Editing a nanobody against a phage terminase small subunit

The target was a putative P27-family phage terminase small subunit from Alphaproteobacteria: MNKPRQPRYADIFRGDAEKEAEAKAVWHEVVGELDEKGLITETRLKIADRYARACAEYAVLYPIAASEGPVKTGPNGGDVFNFNWSACEKLNDRMAKFEDQLRLDLRHSDVSEKPAPANPTKADDYLD

The starting binder was a nanobody, numbered here sequentially along its chain: QLQLQESGPGLVKPSETLSLTCTVSGGSVSSRNRFWGWIRQPPGKGLEWIGHIFNPGHTRYNPSLENRVTISVDTSKNQFSLKLSSVTAADTAVYYCARLPFSSALYGSPDADYRGQGTLVTVSS

Predicted complex (target, then binder):
């Protein structure tokens, strides 16, 4: 099986070497796992690309959001939601969804832990 | 299956450095977008987040401890570690290593996806 062509992350993240490097690293890790399992399809490669891009954005944004917290002082001195924090929450949700679709290191198939913090019952029924 | 195991001395003298190692099996400390952290529970108290390291290499520590804490990774041994300097009796606790979800990492919460069995460290002369 030939390895699939990596997206042009240098073009996608033009001028952001940190995001480019992160997207490349995630792409190779994910596609390597898909290849090992014989799961490469055009659809899964598109999801892997979306996942790699989300991970790259998250890796850069997380330290900023963590230092700022969910609420900031707005222009008028009142409390407003921090968009960086909200963006991290959305990215985390997307990444979790993509991980499930790609059958990566999600806990749905290995969910014997006492608490059920990630128990996506629908996802368990979804796979061919 | 990911497993985490704490190791290190159970007794530490006051003013010395508490040093613990977490050995990871069934997974890699080098995996991207993972939070590897330490939490503790003093006798009769709730769980307290100590800090974590985010791959690709950002550390964040509980502000109440941050001047005394170092968390590091040894990829060659698939381990991460905790050093807590200048300990006192107040640092006596059960210490757990953990893989933390995003929400715990962002809020500084002690909730974990995976946690070791814990190791009691007593600070006493």
């Amino acid at each position: 099986m030939n390895k699939p062509r990596q997206p042009r992350y240098a073009d996608i993240f033009r001028g952001d070497a940190e995001k480019e490097a992160e997207a490349k690293a995630v792409w190779h890790e994910v596609v390597g796992e898909l290849d090992e399992k014989g799961l490469i399809t055009e659809t899964r490669l598109k999801i892997a690309d979306r996942y790699a891009r989300a991970c790259a954005e998250y890796a850069v944004l997380y330290p900023i959001a963590a230092s700022e917290g969910p609420v900031k002082t707005g222009p008028n001195g009142g409390d407003v939601f921090n968009f960086n924090w909200s963006a991290c929450e959305k990215l985390n949700d997307r990444m979790a969804k993509f991980e499930d679709q790609l059958r990566l290191d999600l806990r749905h198939s290995d969910v014997s832990e006492k608490p059920a913090p990630a128990n996506p019952t629908k996802a368990d029924d979804y796979l061919d | 299956q990911l497993q985490l195991q704490e190791s290190g001395p159970g007794l530490v003298k006051p003013s010395e450095t508490l040093s613990l190692t977490c050995t990871v099996s069934g997974g890699s400390v080098s995996s991207r977008n993972r939070f590897w952290g330490w939490i503790r529970q003093p006798p009769g108290k709730g769980l307290e987040w100590i800090g974590h390291i985010f791959n690709p290499g950002h550390t964040r520590y509980n502000p109440s401890l941050e001047n005394r804490v170092t968390i590091s990774v040894d990829t060659s041994k698939n381990q991460f570690s905790l050093k807590l300097s200048s300990v006192t009796a107040a640092d006596t606790a059960v210490y757990y290593c953990a893989r933390l979800p995003f929400s715990s990492a962002l809020y500084g919460s002690p909730d974990a996806d995976y946690r070791g069995q814990g190791t009691l460290v007593t600070v006493s002369s």

The site was largely helical. The target's Tyr58, Tyr62 and Trp85 offered an aromatic surface to the nanobody's binding loops, CDR1, CDR2 and CDR3, while its acidic Glu22 and Asp105 paired with binder arginines. All structures and effects on binding were computed rather than measured, and may be mistaken. The starting design served as the first baseline.

The first mutant changed the binder's leucine 106 to aspartate in CDR3, where the leucine lay against the target's Tyr62 and Trp85. The edit was predicted to diminish binding. The mutant could not be placed reliably on the target, but burying a carboxylate between aromatic rings would probably be costly.

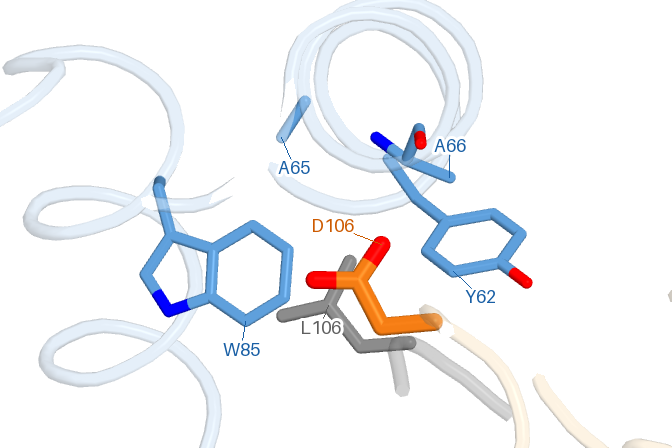
Leucine 106 to aspartate, laid onto the baseline pose, with the old side chain gray, the new one orange and the target's Tyr62, Ala65, Ala66 and Trp85 blue. Throughout, dashed lines are the polar contacts of just the one model drawn; the text goes by what most predictions agree on, which may be fewer bonds.

In CDR1, the edit of arginine 34 to tyrosine replaced a residue that formed a salt bridge with the target's Asp105. This mutant ranked far worse. Its contacts were uncertain, though a neutral ring could not have supplied the same charge pairing.

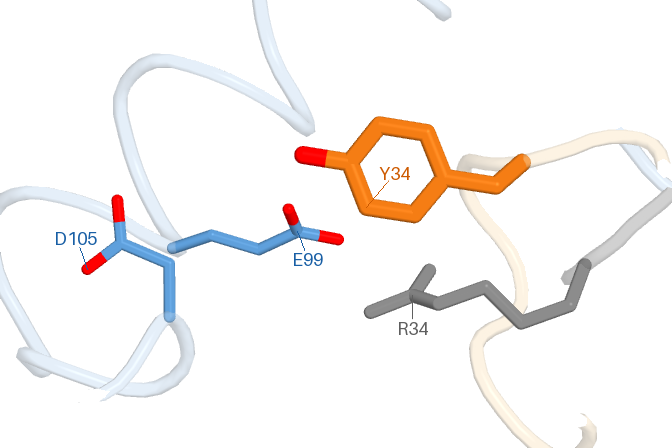
Arginine 34 to tyrosine, beside the target's Glu99 and Asp105.

The next mutant combined phenylalanine 35 to valine in CDR1 with arginine 60 to methionine in CDR2. Phe35 rested on the target's Tyr58 and Tyr62, whereas Arg60 only grazed its Tyr62 and Ala66. The pair was predicted to be harmful, and no dependable structure emerged. Valine may have been too short to reach the tyrosines, but either edit could have been responsible.

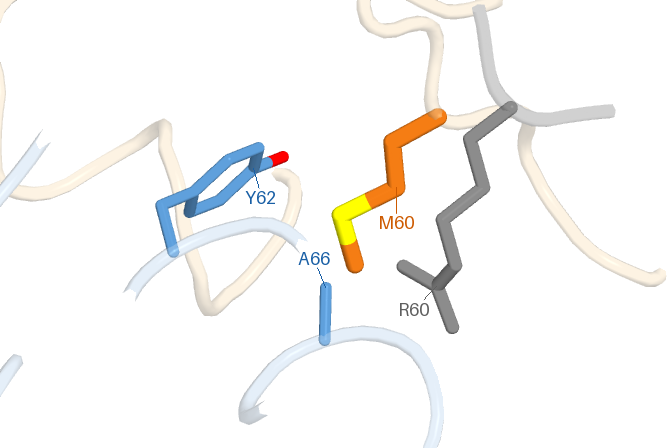
Arginine 60 to methionine, near the target's Tyr62 and Ala66.

Arginine 32 to lysine in CDR1 was then paired with leucine 106 to aspartate. Arg32 formed a salt bridge with the target's Glu22, and Leu106 touched its Tyr62 and Trp85. The result was expected to be a much weaker binder. Its placement was unresolved, but the loss exceeded that from Asp106 alone, suggesting that lysine was an imperfect substitute for Arg32 despite sharing its charge.

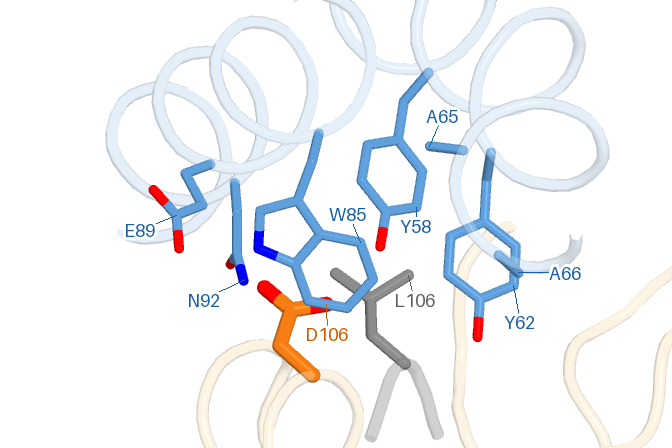
Leucine 106 to aspartate, with target residues including Tyr62, Trp85 and Glu89.

Tyrosine 107 to valine altered a CDR3 residue that leaned against the target's Trp85. The mutant was predicted to bind more weakly and had no trustworthy pose. A small branched side chain probably covered the broad tryptophan ring less well.

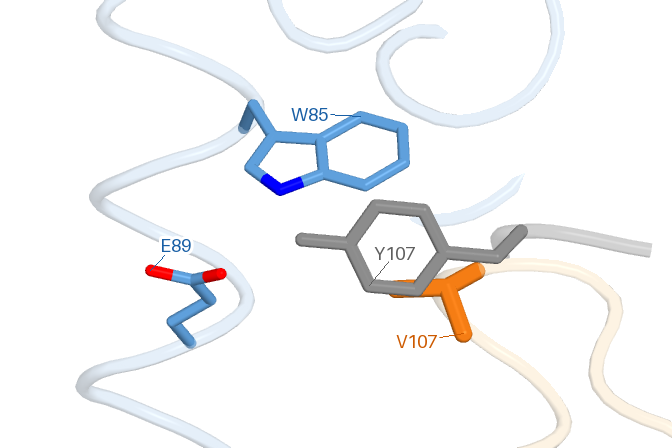
Tyrosine 107 to valine, beside the target's Trp85 and Glu89.

Arginine 60 to lysine was tried alone, at the CDR2 position that brushed the target's Tyr62 and Ala66. It ranked worse, with no reliable placement. Such light contacts did not explain the loss, although retaining the positive charge was evidently not enough.

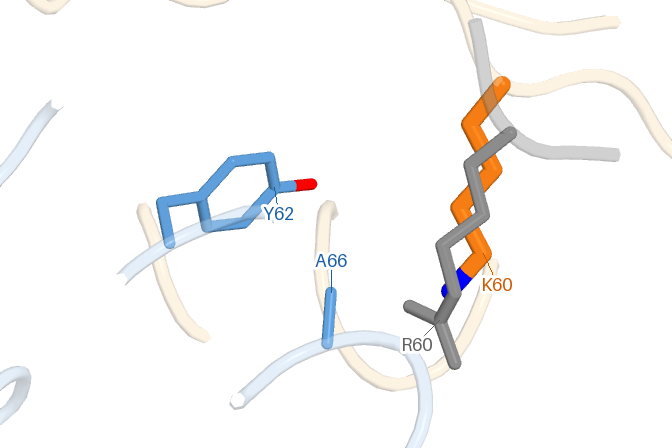
Arginine 60 to lysine, near the target's Tyr62 and Ala66.

Another mutant joined serine 31 to glycine in CDR1 with phenylalanine 102 to proline in CDR3. Ser31 just reached the target's Glu29, and Phe102 sat against its Tyr58 and Asn92. Together the edits were predicted to diminish binding. The bound geometry was unclear; glycine loosens a backbone and proline restricts it, so either might have disturbed its loop.

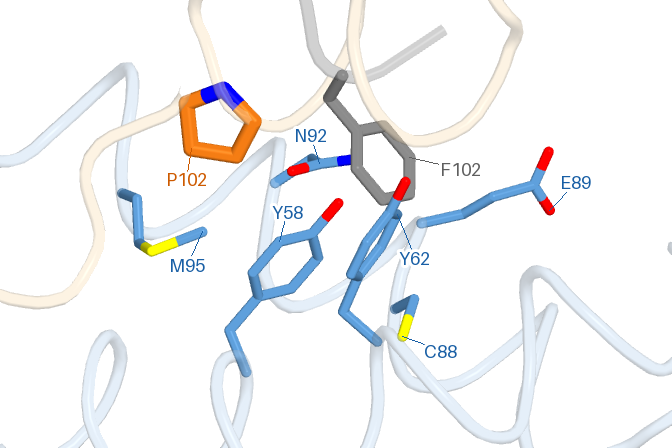
Phenylalanine 102 to proline, with target residues including Tyr58, Asn92 and Met95.

Serine 31 to lysine changed the same CDR1 residue at the edge of the target's Glu29. This edit was predicted to boost binding greatly, and the mutant became the baseline. Lys31 formed salt bridges with the target's Glu33 and Asp105. Elsewhere, the binder's Arg32 gained contact with the target's Glu29, and its Phe102 with the target's Ala96 and Glu99. The long, positive side chain apparently reached acidic groups that serine could not.

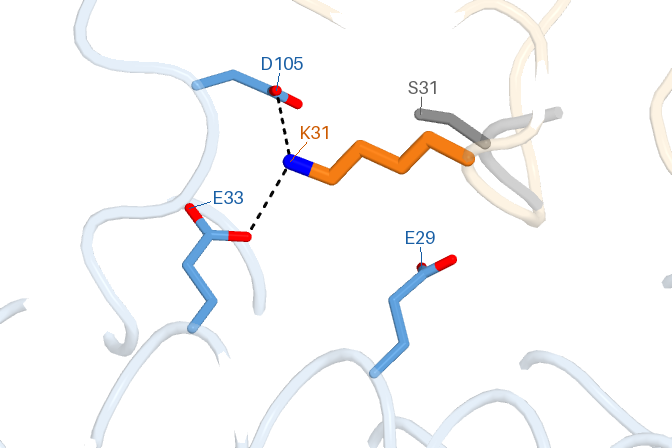
Serine 31 to lysine, among the target's Glu29, Glu33 and Asp105.

With Lys31 carried forward, the next edit was arginine 34 to serine. In this baseline, Arg34 bridged to the target's Glu99 as well as Asp105. The mutant was predicted to bind much more weakly, and its contacts could not be assigned. As with tyrosine at this position, the likely cost was removing a positive charge from an acidic patch.

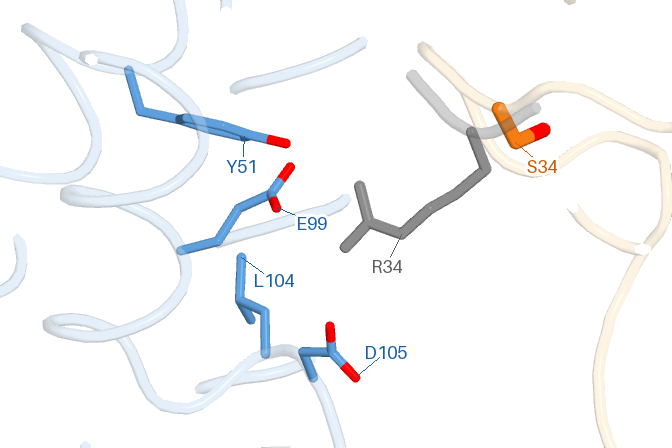
Arginine 34 to serine, with the target's Tyr51, Glu99, Leu104 and Asp105.

Phenylalanine 102 to valine and tyrosine 107 to phenylalanine came together in CDR3. Phe102 contacted the target's Asn92, Met95, Ala96 and Glu99, while Tyr107 touched its Trp85 and hydrogen-bonded to its Glu89. The combination ranked far worse and gave no credible arrangement. It removed both a packing ring and a hydrogen-bonding hydroxyl, whose contributions could not be separated.

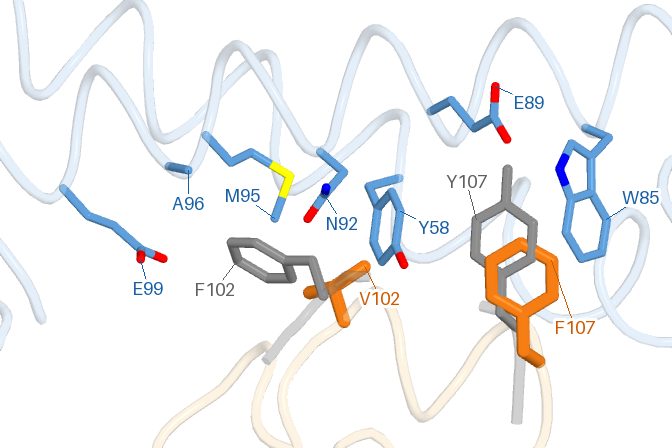
Phenylalanine 102 to valine and tyrosine 107 to phenylalanine, with target residues including Trp85, Glu89, Asn92 and Met95.

Lysine 31 to tyrosine replaced the binder residue that paired with the target's Glu33 and Asp105. The edit was predicted to be very harmful. Tyr31 lay against the target's Leu104 instead, and the nanobody shifted, losing the packing of its Arg32, Pro56 and Phe102 against the target's Glu29, Ala59 and Ala96, respectively. This suggested that lysine's advantage came from charge more than bulk.

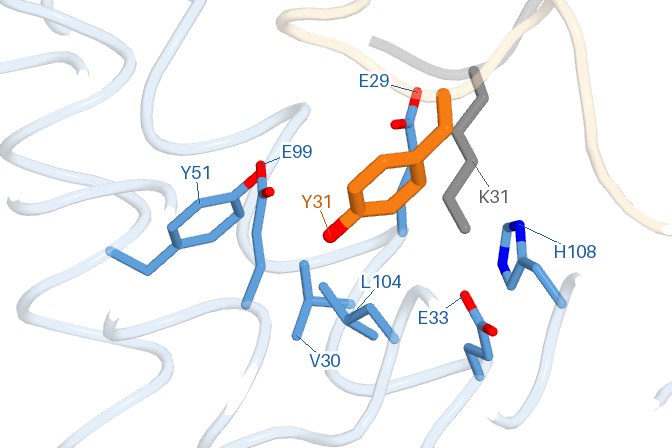
Lysine 31 to tyrosine, with target residues including Glu29, Glu33 and Leu104.

Arginine 32 to tyrosine was combined with phenylalanine 102 to arginine. Arg32 ran along the target's Glu22, Ala25, Val26 and Glu29, and Phe102 met its Asn92, Met95, Ala96 and Glu99. A much weaker binder was expected. In a shifted pose, Tyr32 touched the target's Ala21, Glu22 and Ala25 without a salt bridge. Arg102 contacted the target's Tyr58 and Met95, hydrogen-bonded to Asn92 and paired with Glu99. The binder's Arg34 exchanged Glu99 for the target's Glu29, and its Lys31 lost its salt bridges. The new contacts apparently did not repay the disruption of the existing charge pairs, though neither edit could be blamed alone.

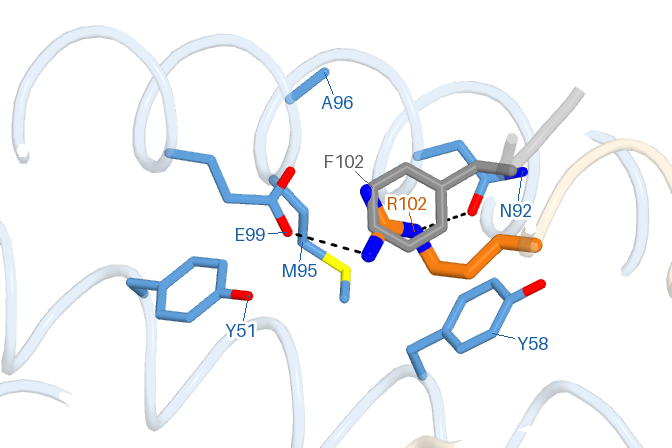
Phenylalanine 102 to arginine, with target residues including Tyr58, Asn92, Met95 and Glu99.

Serine 30 to asparagine in CDR1 accompanied leucine 106 to lysine. Ser30 made glancing contact with the target's Glu29, while Leu106 nestled among its Tyr62, Trp85, Cys88 and Glu89. This mutant ranked far worse, and its position remained uncertain. A charge at 106 again seemed ill suited to the aromatic surroundings, although Asn30 might have contributed.

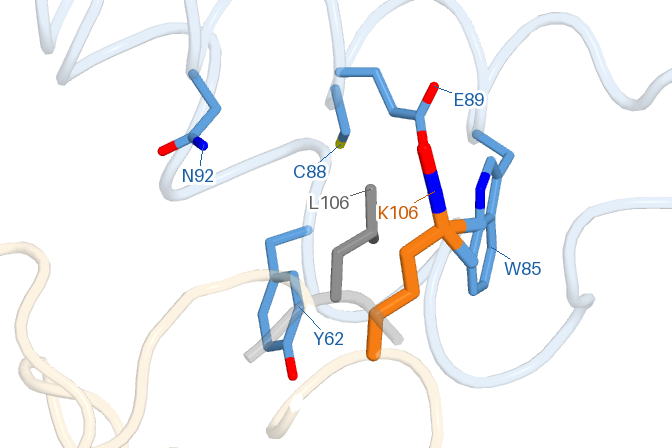
Leucine 106 to lysine, among the target's Tyr62, Trp85, Cys88, Glu89 and Asn92.

Histidine 58 to valine in CDR2 was made alongside phenylalanine 102 to histidine. The binder's His58 touched the target's Pro63, and Phe102 still lay against the target's Asn92, Met95, Ala96 and Glu99. The mutant was predicted to bind more tightly, so both edits entered the baseline. Val58 kept the Pro63 contact, and His102 met the target's Tyr58 and Asn92. The binder's Lys31 lost its bridge to the target's Asp105, while its Phe54 and Leu106 lost contact with the target's Tyr62 and Glu89, respectively. These contacts did not explain the gain, and neither edit was tested alone.

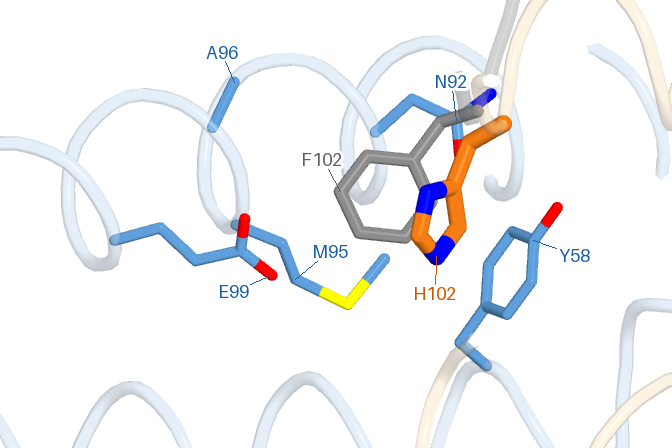
Phenylalanine 102 to histidine, with the target's Tyr58, Asn92, Met95, Ala96 and Glu99.

Leucine 106 to phenylalanine was made on this baseline, where the leucine touched the target's Tyr62, Trp85 and Cys88. The edit was predicted to diminish binding sharply. Phe106 kept those neighbors and also reached the target's Tyr58, Glu89 and Asn92, but the nanobody moved. Its Asn33 and Ala105 lost hydrogen bonds to the target's Tyr51 and Tyr62, respectively, and its Arg34 lost the bridge to Asp105. The larger ring probably gained local packing at the expense of the wider fit.

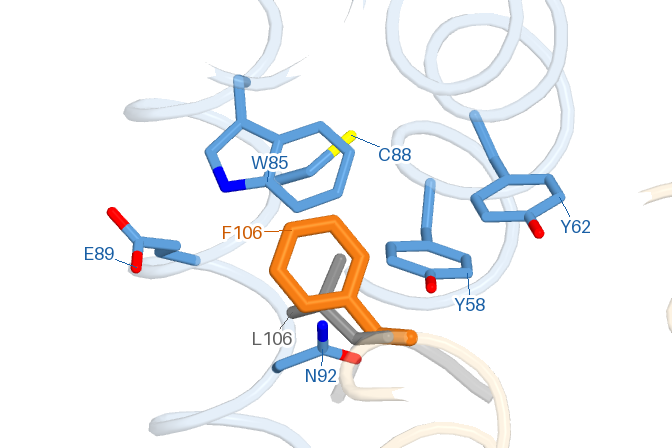
Leucine 106 to phenylalanine, with the old binder laid onto the new pose and target residues including Tyr58, Tyr62, Trp85 and Cys88.

The best design overall carried serine 31 to lysine, histidine 58 to valine and phenylalanine 102 to histidine. It ranked far better than the start, and its interface was modelled with confidence.

Its sequence was: QLQLQESGPGLVKPSETLSLTCTVSGGSVSKRNRFWGWIRQPPGKGLEWIGHIFNPGVTRYNPSLENRVTISVDTSKNQFSLKLSSVTAADTAVYYCARLPHSSALYGSPDADYRGQGTLVTVSS

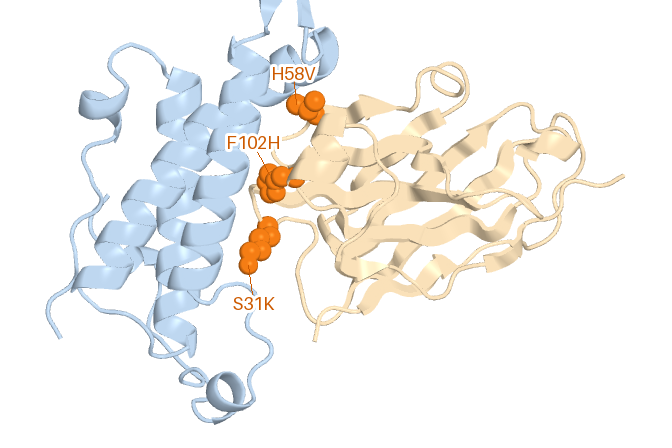
The final complex, with the target pale blue, the binder pale orange and the edited side chains Lys31, Val58 and His102 as orange spheres.

For this target, the predictions favored long, positive binder side chains facing the acidic residues: Lys31 at the target's Glu33, Arg32 at Glu22, Arg34 at Glu99 and Asp105, and the unedited Arg99 at Asp105. Against the aromatic surface they favored the binder's Phe35, a moderately sized hydrophobic Leu106, and Tyr107, with Arg60 retained to hydrogen-bond to the target's Tyr62. The binder's Val58 and His102 were supported only as a pair. The predictions argued against removing the charge at binder positions 31 or 34, substituting lysine for Arg60, shrinking Tyr107, or putting a charge or a larger ring at 106. Extra local contacts were not favored when they displaced the salt bridges and hydrogen bonds elsewhere in the interface.